# A minibinder along the strand edge of an alpha/beta hydrolase fold

The starting design is a 67-residue minibinder that lays its fourth strand alongside a strand of its target, an alpha/beta hydrolase fold domain-containing protein from Burkholderiaceae. The structures and outcomes here are all computed, with no affinity measurements behind them.

Target: MAVSEGGNIAVTLAADPNVPVSATAIWSGAGDWSWRDELWAFMRQACSEESAKDEAECQNVSTRQQFDSRLDEVFLHPSSQLYYSNMTNMYMSDAMTYPKPAYKNIHGKLLVVSGVRDTLIQSSDDFYKKAKQAGVNITYWRIEDMDHSIRKRPELIERSFEWLKQQLQ

Starting binder: SRLTIEEDRTDDDIHVSVFRFTFGGSRRGDHYAFIVRNLKKPDRYVILVVDDEDFDDDLIEYALKLR

Predicted structure:
Amino acid sequence: MAVSEGGNIAVTLAADPNVPVSATAIWSGAGDWSWRDELWAFMRQACSEESAKDEAECQNVSTRQQFDSRLDEVFLHPSSQLYYSNMTNMYMSDAMTYPKPAYKNIHGKLLVVSGVRDTLIQSSDDFYKKAKQAGVNITYWRIEDMDHSIRKRPELIERSFEWLKQQLQ
Amino acid sequence: SRLTIEEDRTDDDIHVSVFRFTFGGSRRGDHYAFIVRNLKKPDRYVILVVDDEDFDDDLIEYALKLR
């Protein structure tokens, strides 16, 4: 499983005054999110399954304090060793340093398409609220029956491109 | 992080560039940025960023239809 950083990258570009972005689409992600909070929620759910009983990092999710202490160690000692699934300690360390966008600098029109079944849905909700409050021109398609994988929903991919096309008129 | 150009196409008035970003030496950290420009409206860019798991060559064909 990959945590989606694509939204943060897209919004960083949309907040750059030297990039004349007219429209930005973010699928199954957010332009601003807490890596630790999202990973905590993901690990709590993943480690609650019987099949994950022997996963080493699942011993570090009994409390948020244990989890944060473990991530602090990973941040200080990045390596090619796996943290969980296909995520290396180096990837984890890099992801924790990704900068937050300046909402007031976000320009153009944004579309967020996120599924309610996605573990990241709260991050999309929070980003939408913050962006809306900051005066960002943002549209939010919150899809009740979608998980993280928009490619299972080709009609939403088509609708997203149609939306982008309309913003170019 | 590394940035490589994966695709650079023009069809009629639409120019699509696809860049790959790689984090932490793992392909799971790969993301693709589509930068789409209508050459008749050069001050208007469209950006779409896609996770590696959602990338499909068909997305390039969708981007070429943006005008």

Binder Y45 and I47 make backbone hydrogen bonds to the target between P20 and A25. On one side of this seam, binder I47 and V49 touch the target helix carrying G6, A10 and L13. On the other, binder V46, L48, V50, L59, Y62 and L66 cover a largely hydrophobic surface around target W27, F161 and L164.

Each trial makes one or more substitutions in the incumbent, the best design so far.

## The loop at position 26 and the start of the paired strand

Trial 1. Introducing S26Q into the binder leaves its predicted affinity about the same. Serine only grazes target N86, while the longer glutamine rests against target Y91. That contact brings no clear benefit, and the starting design stays.

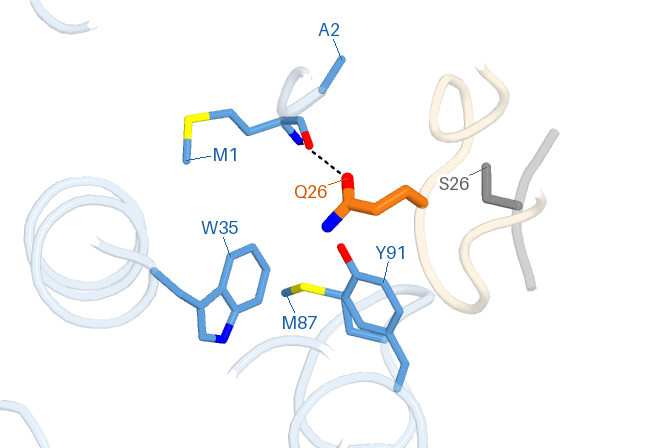
S26Q near target M87 and Y91, with the old binder overlaid on the new pose; the old side chain is gray, the new one orange and target residues blue. Throughout, dashed lines are the polar contacts of just the one model drawn; only those that persist from model to model count as bonds in the text.

Trial 2. R44Y renders the binder neither more nor less potent in the prediction. Arginine hydrogen-bonds to the backbone of target L168 and Q169, whereas tyrosine keeps only the packing against L168. Those bonds appear dispensable, but R44 stays.

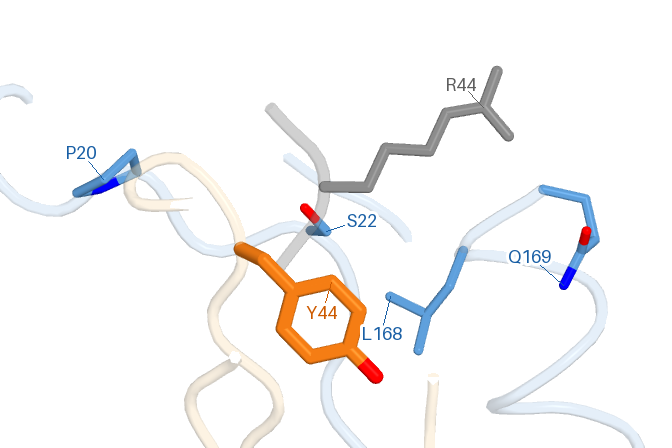
R44Y with target P20, S22, L168 and Q169.

Trial 3. It seems that Y45R is favorable to predicted binding. Both side chains lie against target P20, but the backbone pairing shifts from target P20 and S22 to S22 and A23. Farther off, binder F23 and G24 pick up target A95 and D94. The gain may reflect better overall seating, since arginine forms no salt bridge. Y45R is carried forward.

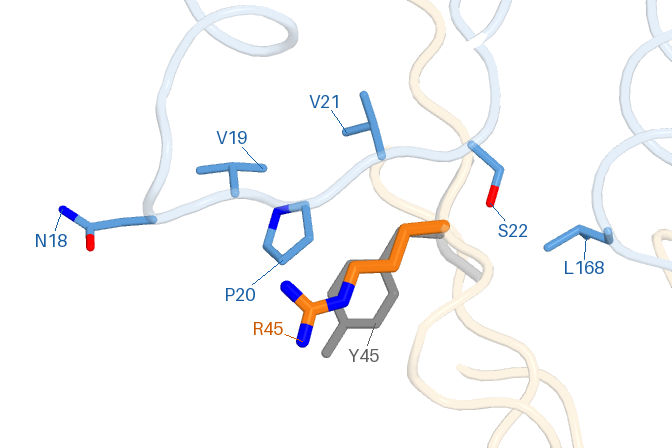
Y45R beside target N18 through S22 and L168.

Trial 4. The sequence containing S26Q, now alongside R45, is predicted to bind more tightly. Serine already touches target Y91 in this pose. Glutamine keeps that contact and hydrogen-bonds to target T88 and the backbone of N86 and T88, while binder R2 gains bonds to target D94 and T97. The contrast with trial 1 suggests that glutamine's value depends on the surrounding pose. Q26 joins the incumbent.

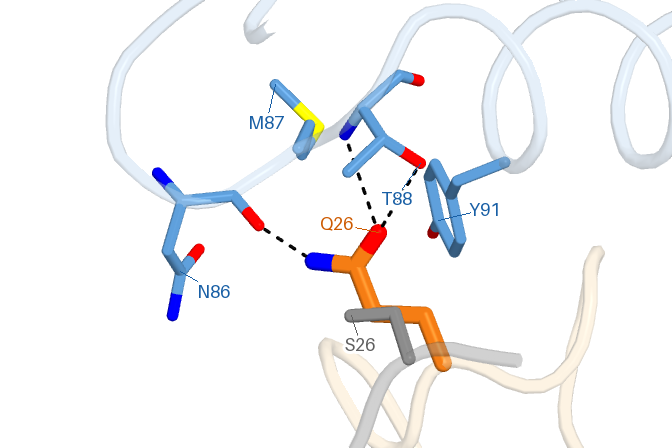
S26Q with target N86, M87, T88 and Y91.

## The binder helix and the neighboring strands

Trial 5. The computed verdict on Y62R is a gain. Tyrosine hydrogen-bonds to target E158 and packs against F161. Arginine makes a salt bridge with E158 while still lying against F161 and now I157. A long, positively charged side chain plausibly suits this spot, where an acid borders a hydrophobic patch. R62 is kept.

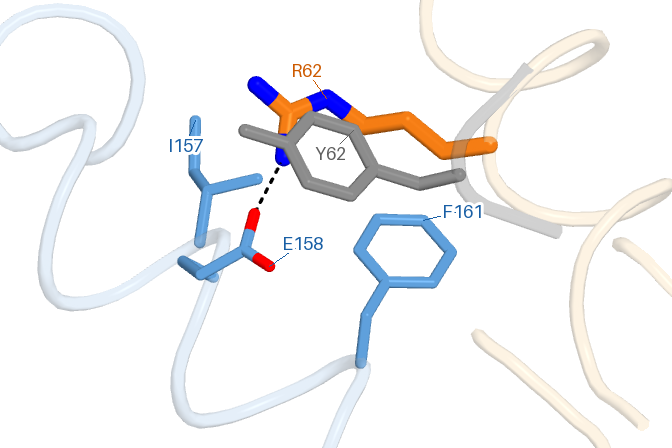
Y62R with target I157, E158 and F161.

Trial 6. With D12N+H31T+D51P included, the binder is expected to outbind the incumbent. Binder position 12 has no lasting target contact before or after. Histidine 31 touches target E5, G6 and I9, and the smaller threonine keeps only I9. At binder position 51, a hydrogen bond to target H148 gives way to proline packing against target W27. That nonpolar contact is an appealing explanation, but no substitution can be credited separately. All three are carried forward.

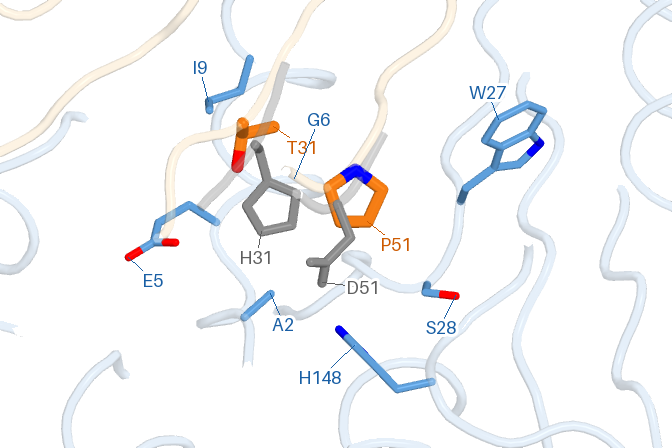
H31T and D51P with target A2, E5, G6, I9, W27, S28 and H148.

Trial 7. Introducing F55Y leaves the modelled affinity essentially unchanged. Neither ring makes steady contact with the target, so the added hydroxyl has no evident partner there. F55 stays.

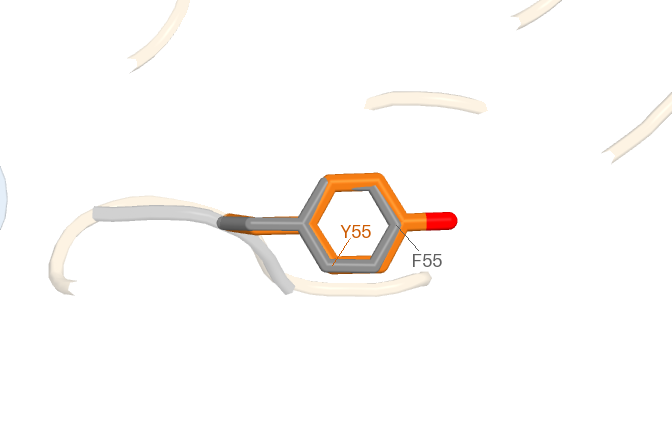
F55Y, with no target residue close enough to draw.

Trial 8. Q26S+T31H+R62Y renders the binder far less potent in the prediction. All three restore starting residues. Serine gives up the hydrogen bonds to target N86 and T88, histidine moves from target I9 to A2 and E5, and tyrosine replaces the salt bridge to target E158 with a hydrogen bond. Binder R2 also loses its bonds to target D94 and T97. The result agrees with trial 5, though this trial alone cannot divide the blame. The incumbent stands.

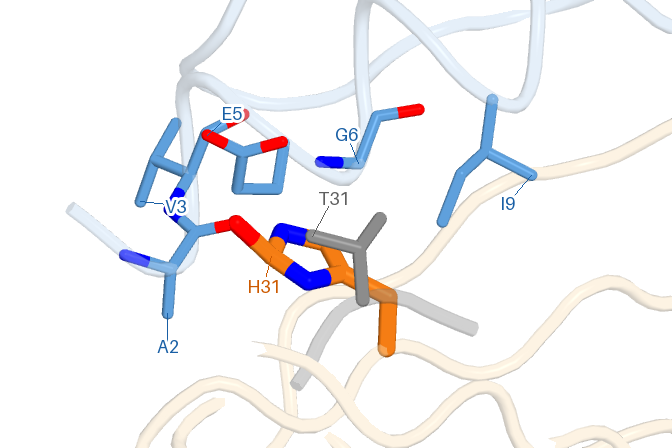
T31H, one of the three substitutions, with target A2, V3, E5, G6 and I9.

Trial 9. S17D appears inconsequential for predicted binding. Neither residue holds a target contact from this spot on the binder's second strand, which probably explains why the added charge matters so little. S17 stays.

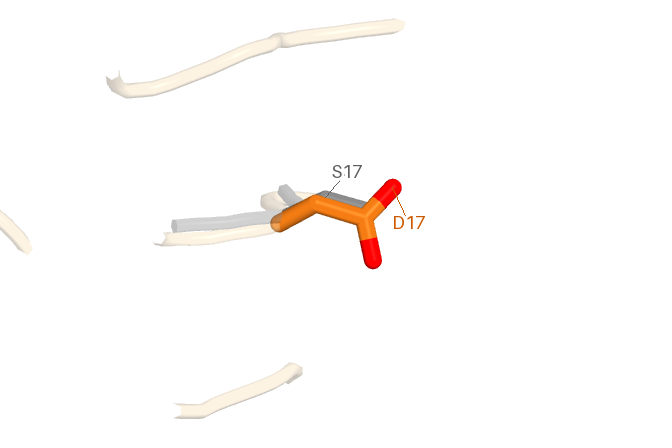
S17D, with no target residue near enough to show.

## The acidic loop and the chain ends

Trial 10. The sequence containing D54G is predicted to bind more loosely. In the incumbent, aspartate packs against target S149 and I150, hydrogen-bonds to the backbone of I150 and R151, and forms a salt bridge with R151. Glycine retains only a backbone bond to R151. A short carboxylate suits both backbone amides and arginine, so its removal likely explains the loss, perhaps along with a floppier loop. D54 stays.

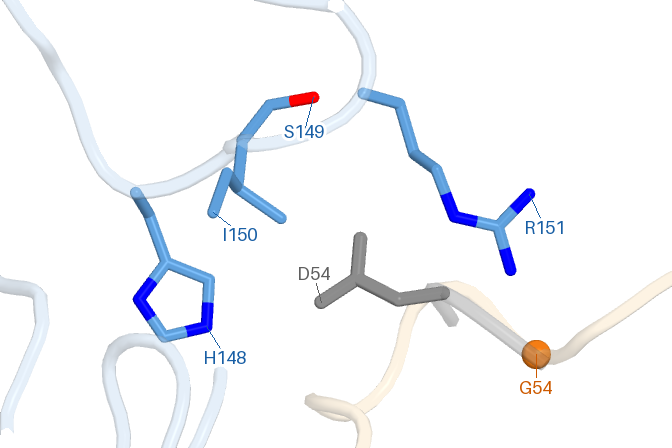
D54G with target H148, S149, I150 and R151.

Trial 11. For R67N, the computed verdict is neutral. The binder's last residue bonds to target Q169 through its backbone, while asparagine only brushes target K165 and Q169. This terminal contact seems to contribute little, and the substitution is not kept.

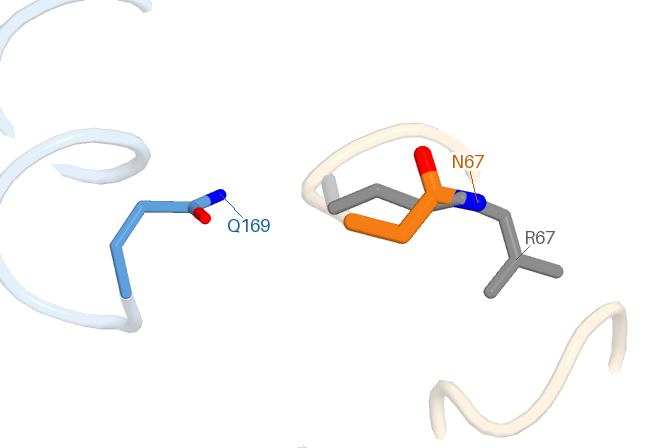
R67N beside target Q169.

Trial 12. With R2K+R62K+R67P included, the binder is expected to underperform the incumbent. Lysine 2 loses arginine's contacts with target D94, T97 and Y98, including the salt bridge to D94. Lysine 62 preserves the salt bridge to target E158 and the packing on F161. Proline 67 trades the bond to target Q169 for packing against K165 and L168. Position 2 loses the most visibly, but the cause is not isolated. None is kept.

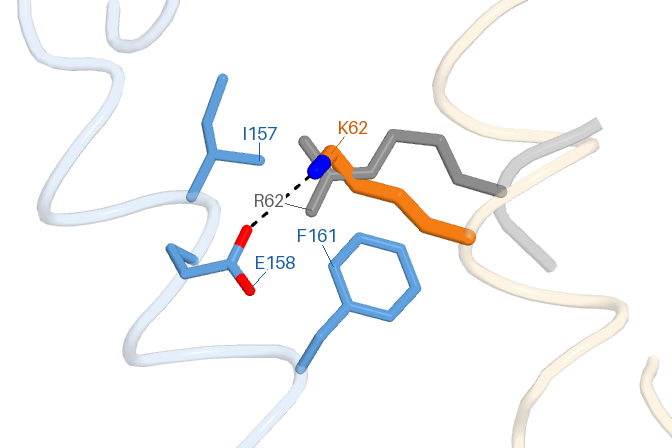
R62K, one of the three substitutions, with target I157, E158 and F161.

Trial 13. Introducing R2A+R28M+D54G lowers the predicted affinity. Alanine loses the contacts around target D94, methionine touches target N86 just as arginine does, and glycine barely reaches target R151. Since D54G is harmful alone, it could account for the decline without the other two. The incumbent holds.

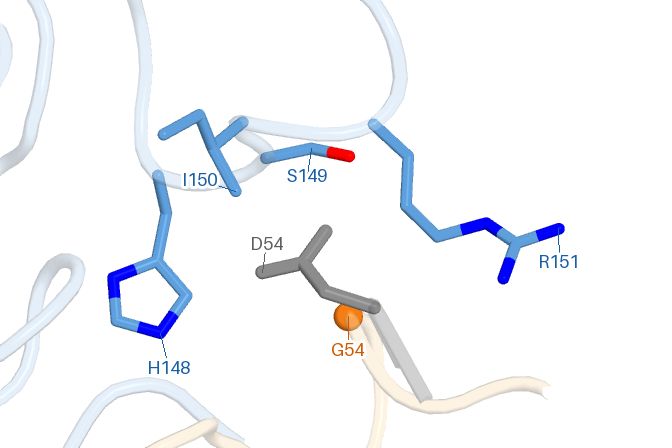
D54G, one of the three substitutions, with target H148 through R151.

## Around target N86 and W27

Trial 14. R28G renders the binder about equally potent in the prediction. Glycine gives up the packing against target N86. Binder R2 also loses its bonds to target D94 and T97, while binder S1, F21 and T31 gain contacts at target E5 and G6. The R2 bonds thus look replaceable, which cautions against blaming them for earlier losses. R28 stays.

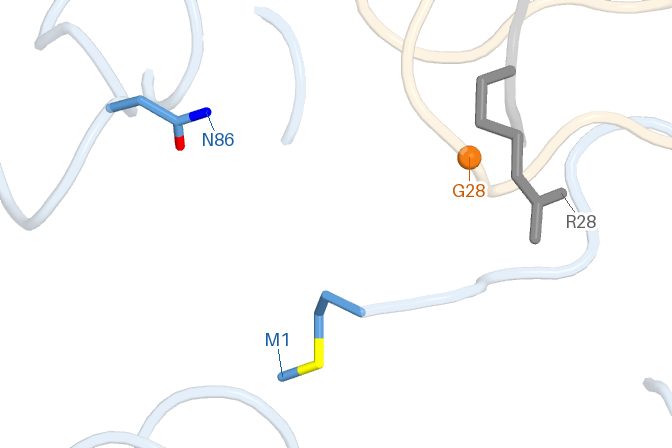
R28G with target M1 and N86.

Trial 15. It seems that Q26S alone is inconsequential for predicted binding. Serine hydrogen-bonds to target N86 but lets go of T88 and Y91, while binder F21 and F23 find target G6 and W35. These contacts may compensate. Trial 8's large loss therefore probably involves position 31, position 62 or the combination. Q26 stays.

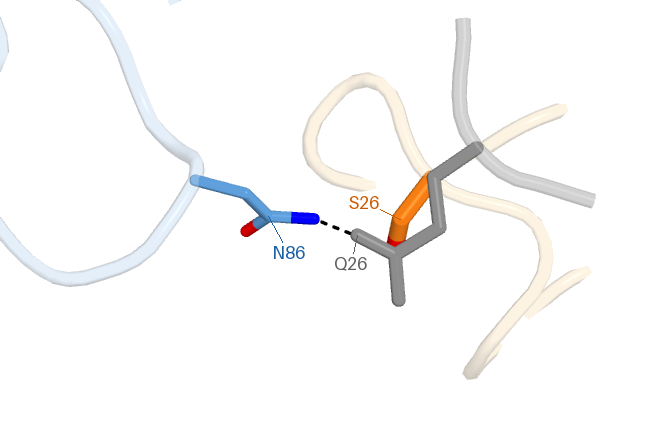
Q26S near target N86, with the old binder overlaid on the new pose.

Trial 16. The sequence containing L59E is predicted to bind far more loosely. Leucine packs against both target W27 and F161. Glutamate still touches W27 and gains a salt bridge to target R151, but loses F161. Putting a charge against this aromatic patch probably costs much more than the salt bridge returns. L59 stays.

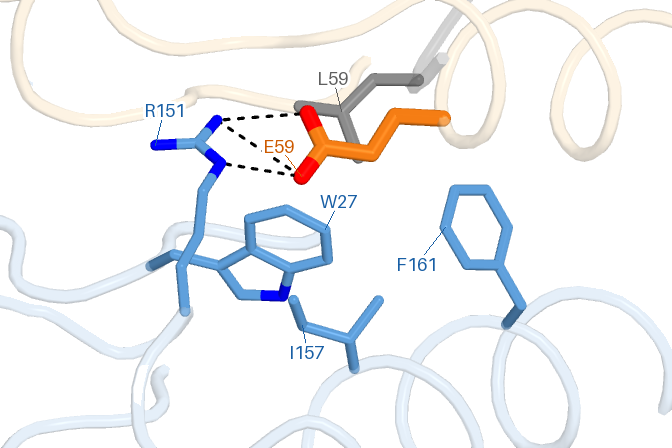
L59E with target W27, R151, I157 and F161.

Trial 17. Q26V earns a neutral computed verdict. Valine cannot make glutamine's side-chain hydrogen bonds and only skims target N86, while binder F23 picks up target V3 and W35. As with serine, this side of the interface appears able to resettle. Q26 stays.

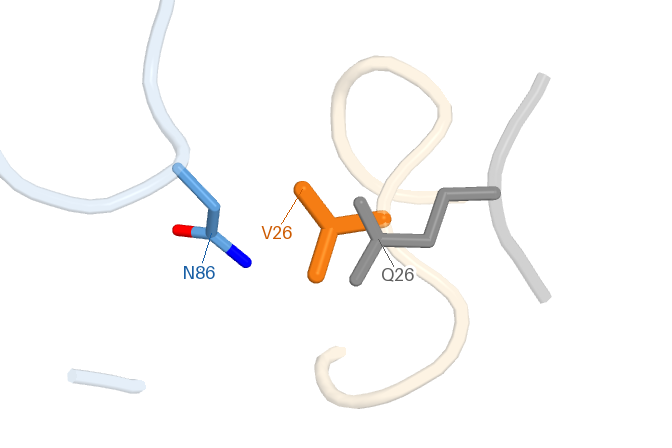
Q26V near target N86, with the old binder overlaid on the new pose.

## Beside target H148 and S149

Trial 18. With E53N included, the binder is expected to track the incumbent closely. Glutamate touches target H148, hydrogen-bonds to S149, and engages R151 through a backbone bond and a salt bridge. Asparagine keeps only the bond to S149, suggesting that this charge is optional. E53 stays.

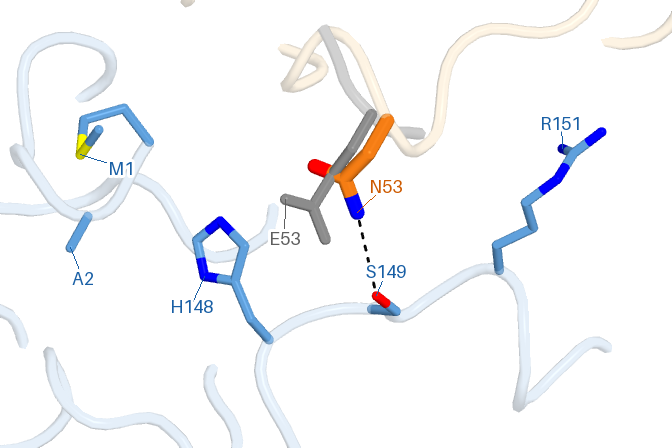
E53N with target M1, A2, H148, S149 and R151.

Trial 19. Introducing E53I leaves the predicted affinity about where it is. Isoleucine packs against target H148 and S149 with none of glutamate's polar bonds, and binder R45 finds a salt bridge to target D16. Position 53 seems much more forgiving than its neighbor D54. The substitution is not kept.

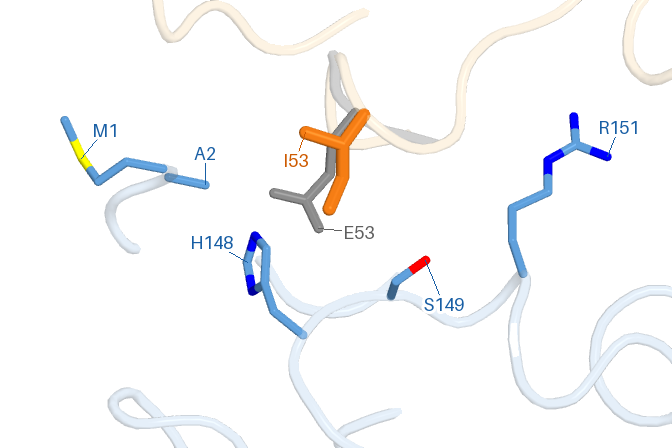
E53I with target M1, A2, H148, S149 and R151.

## What this target wants

The best design is the one from trial 6, carrying D12N+S26Q+H31T+Y45R+D51P+Y62R. It is predicted to bind far better than the start, with a confidently modelled interface.

Final binder: SRLTIEEDRTDNDIHVSVFRFTFGGQRRGDTYAFIVRNLKKPDRRVILVVPDEDFDDDLIERALKLR

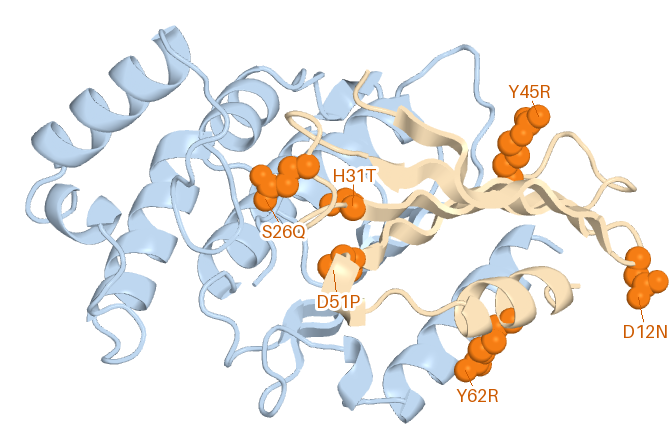
The final complex, with the target pale blue, the binder pale orange and side chains that differ from the start as orange spheres.

The predictions favor a binder that pairs R45, I47 and V49 with the target strand from S22 to W27 and flanks that seam with nonpolar side chains. Binder V46 through V50 supply much of this packing, though they are never varied here. Nearby, the clearest preferences are hydrophobic leucine at 59 against target W27 and F161, aspartate at 54 for target I150 and R151, and arginine over tyrosine at both 45 and 62, the latter facing target E158. T31 and P51 are supported only as part of a group with N12.

Glutamine at 26 helps in one setting but is replaceable in the final one. Binder positions 17, 28, 44, 53, 55 and 67 tolerate the single substitutions tried. The predictions argue against glycine at 54, against restoring the starting residues at 26, 31 and 62 together, and against an acid at 59, even when it offers a new salt bridge.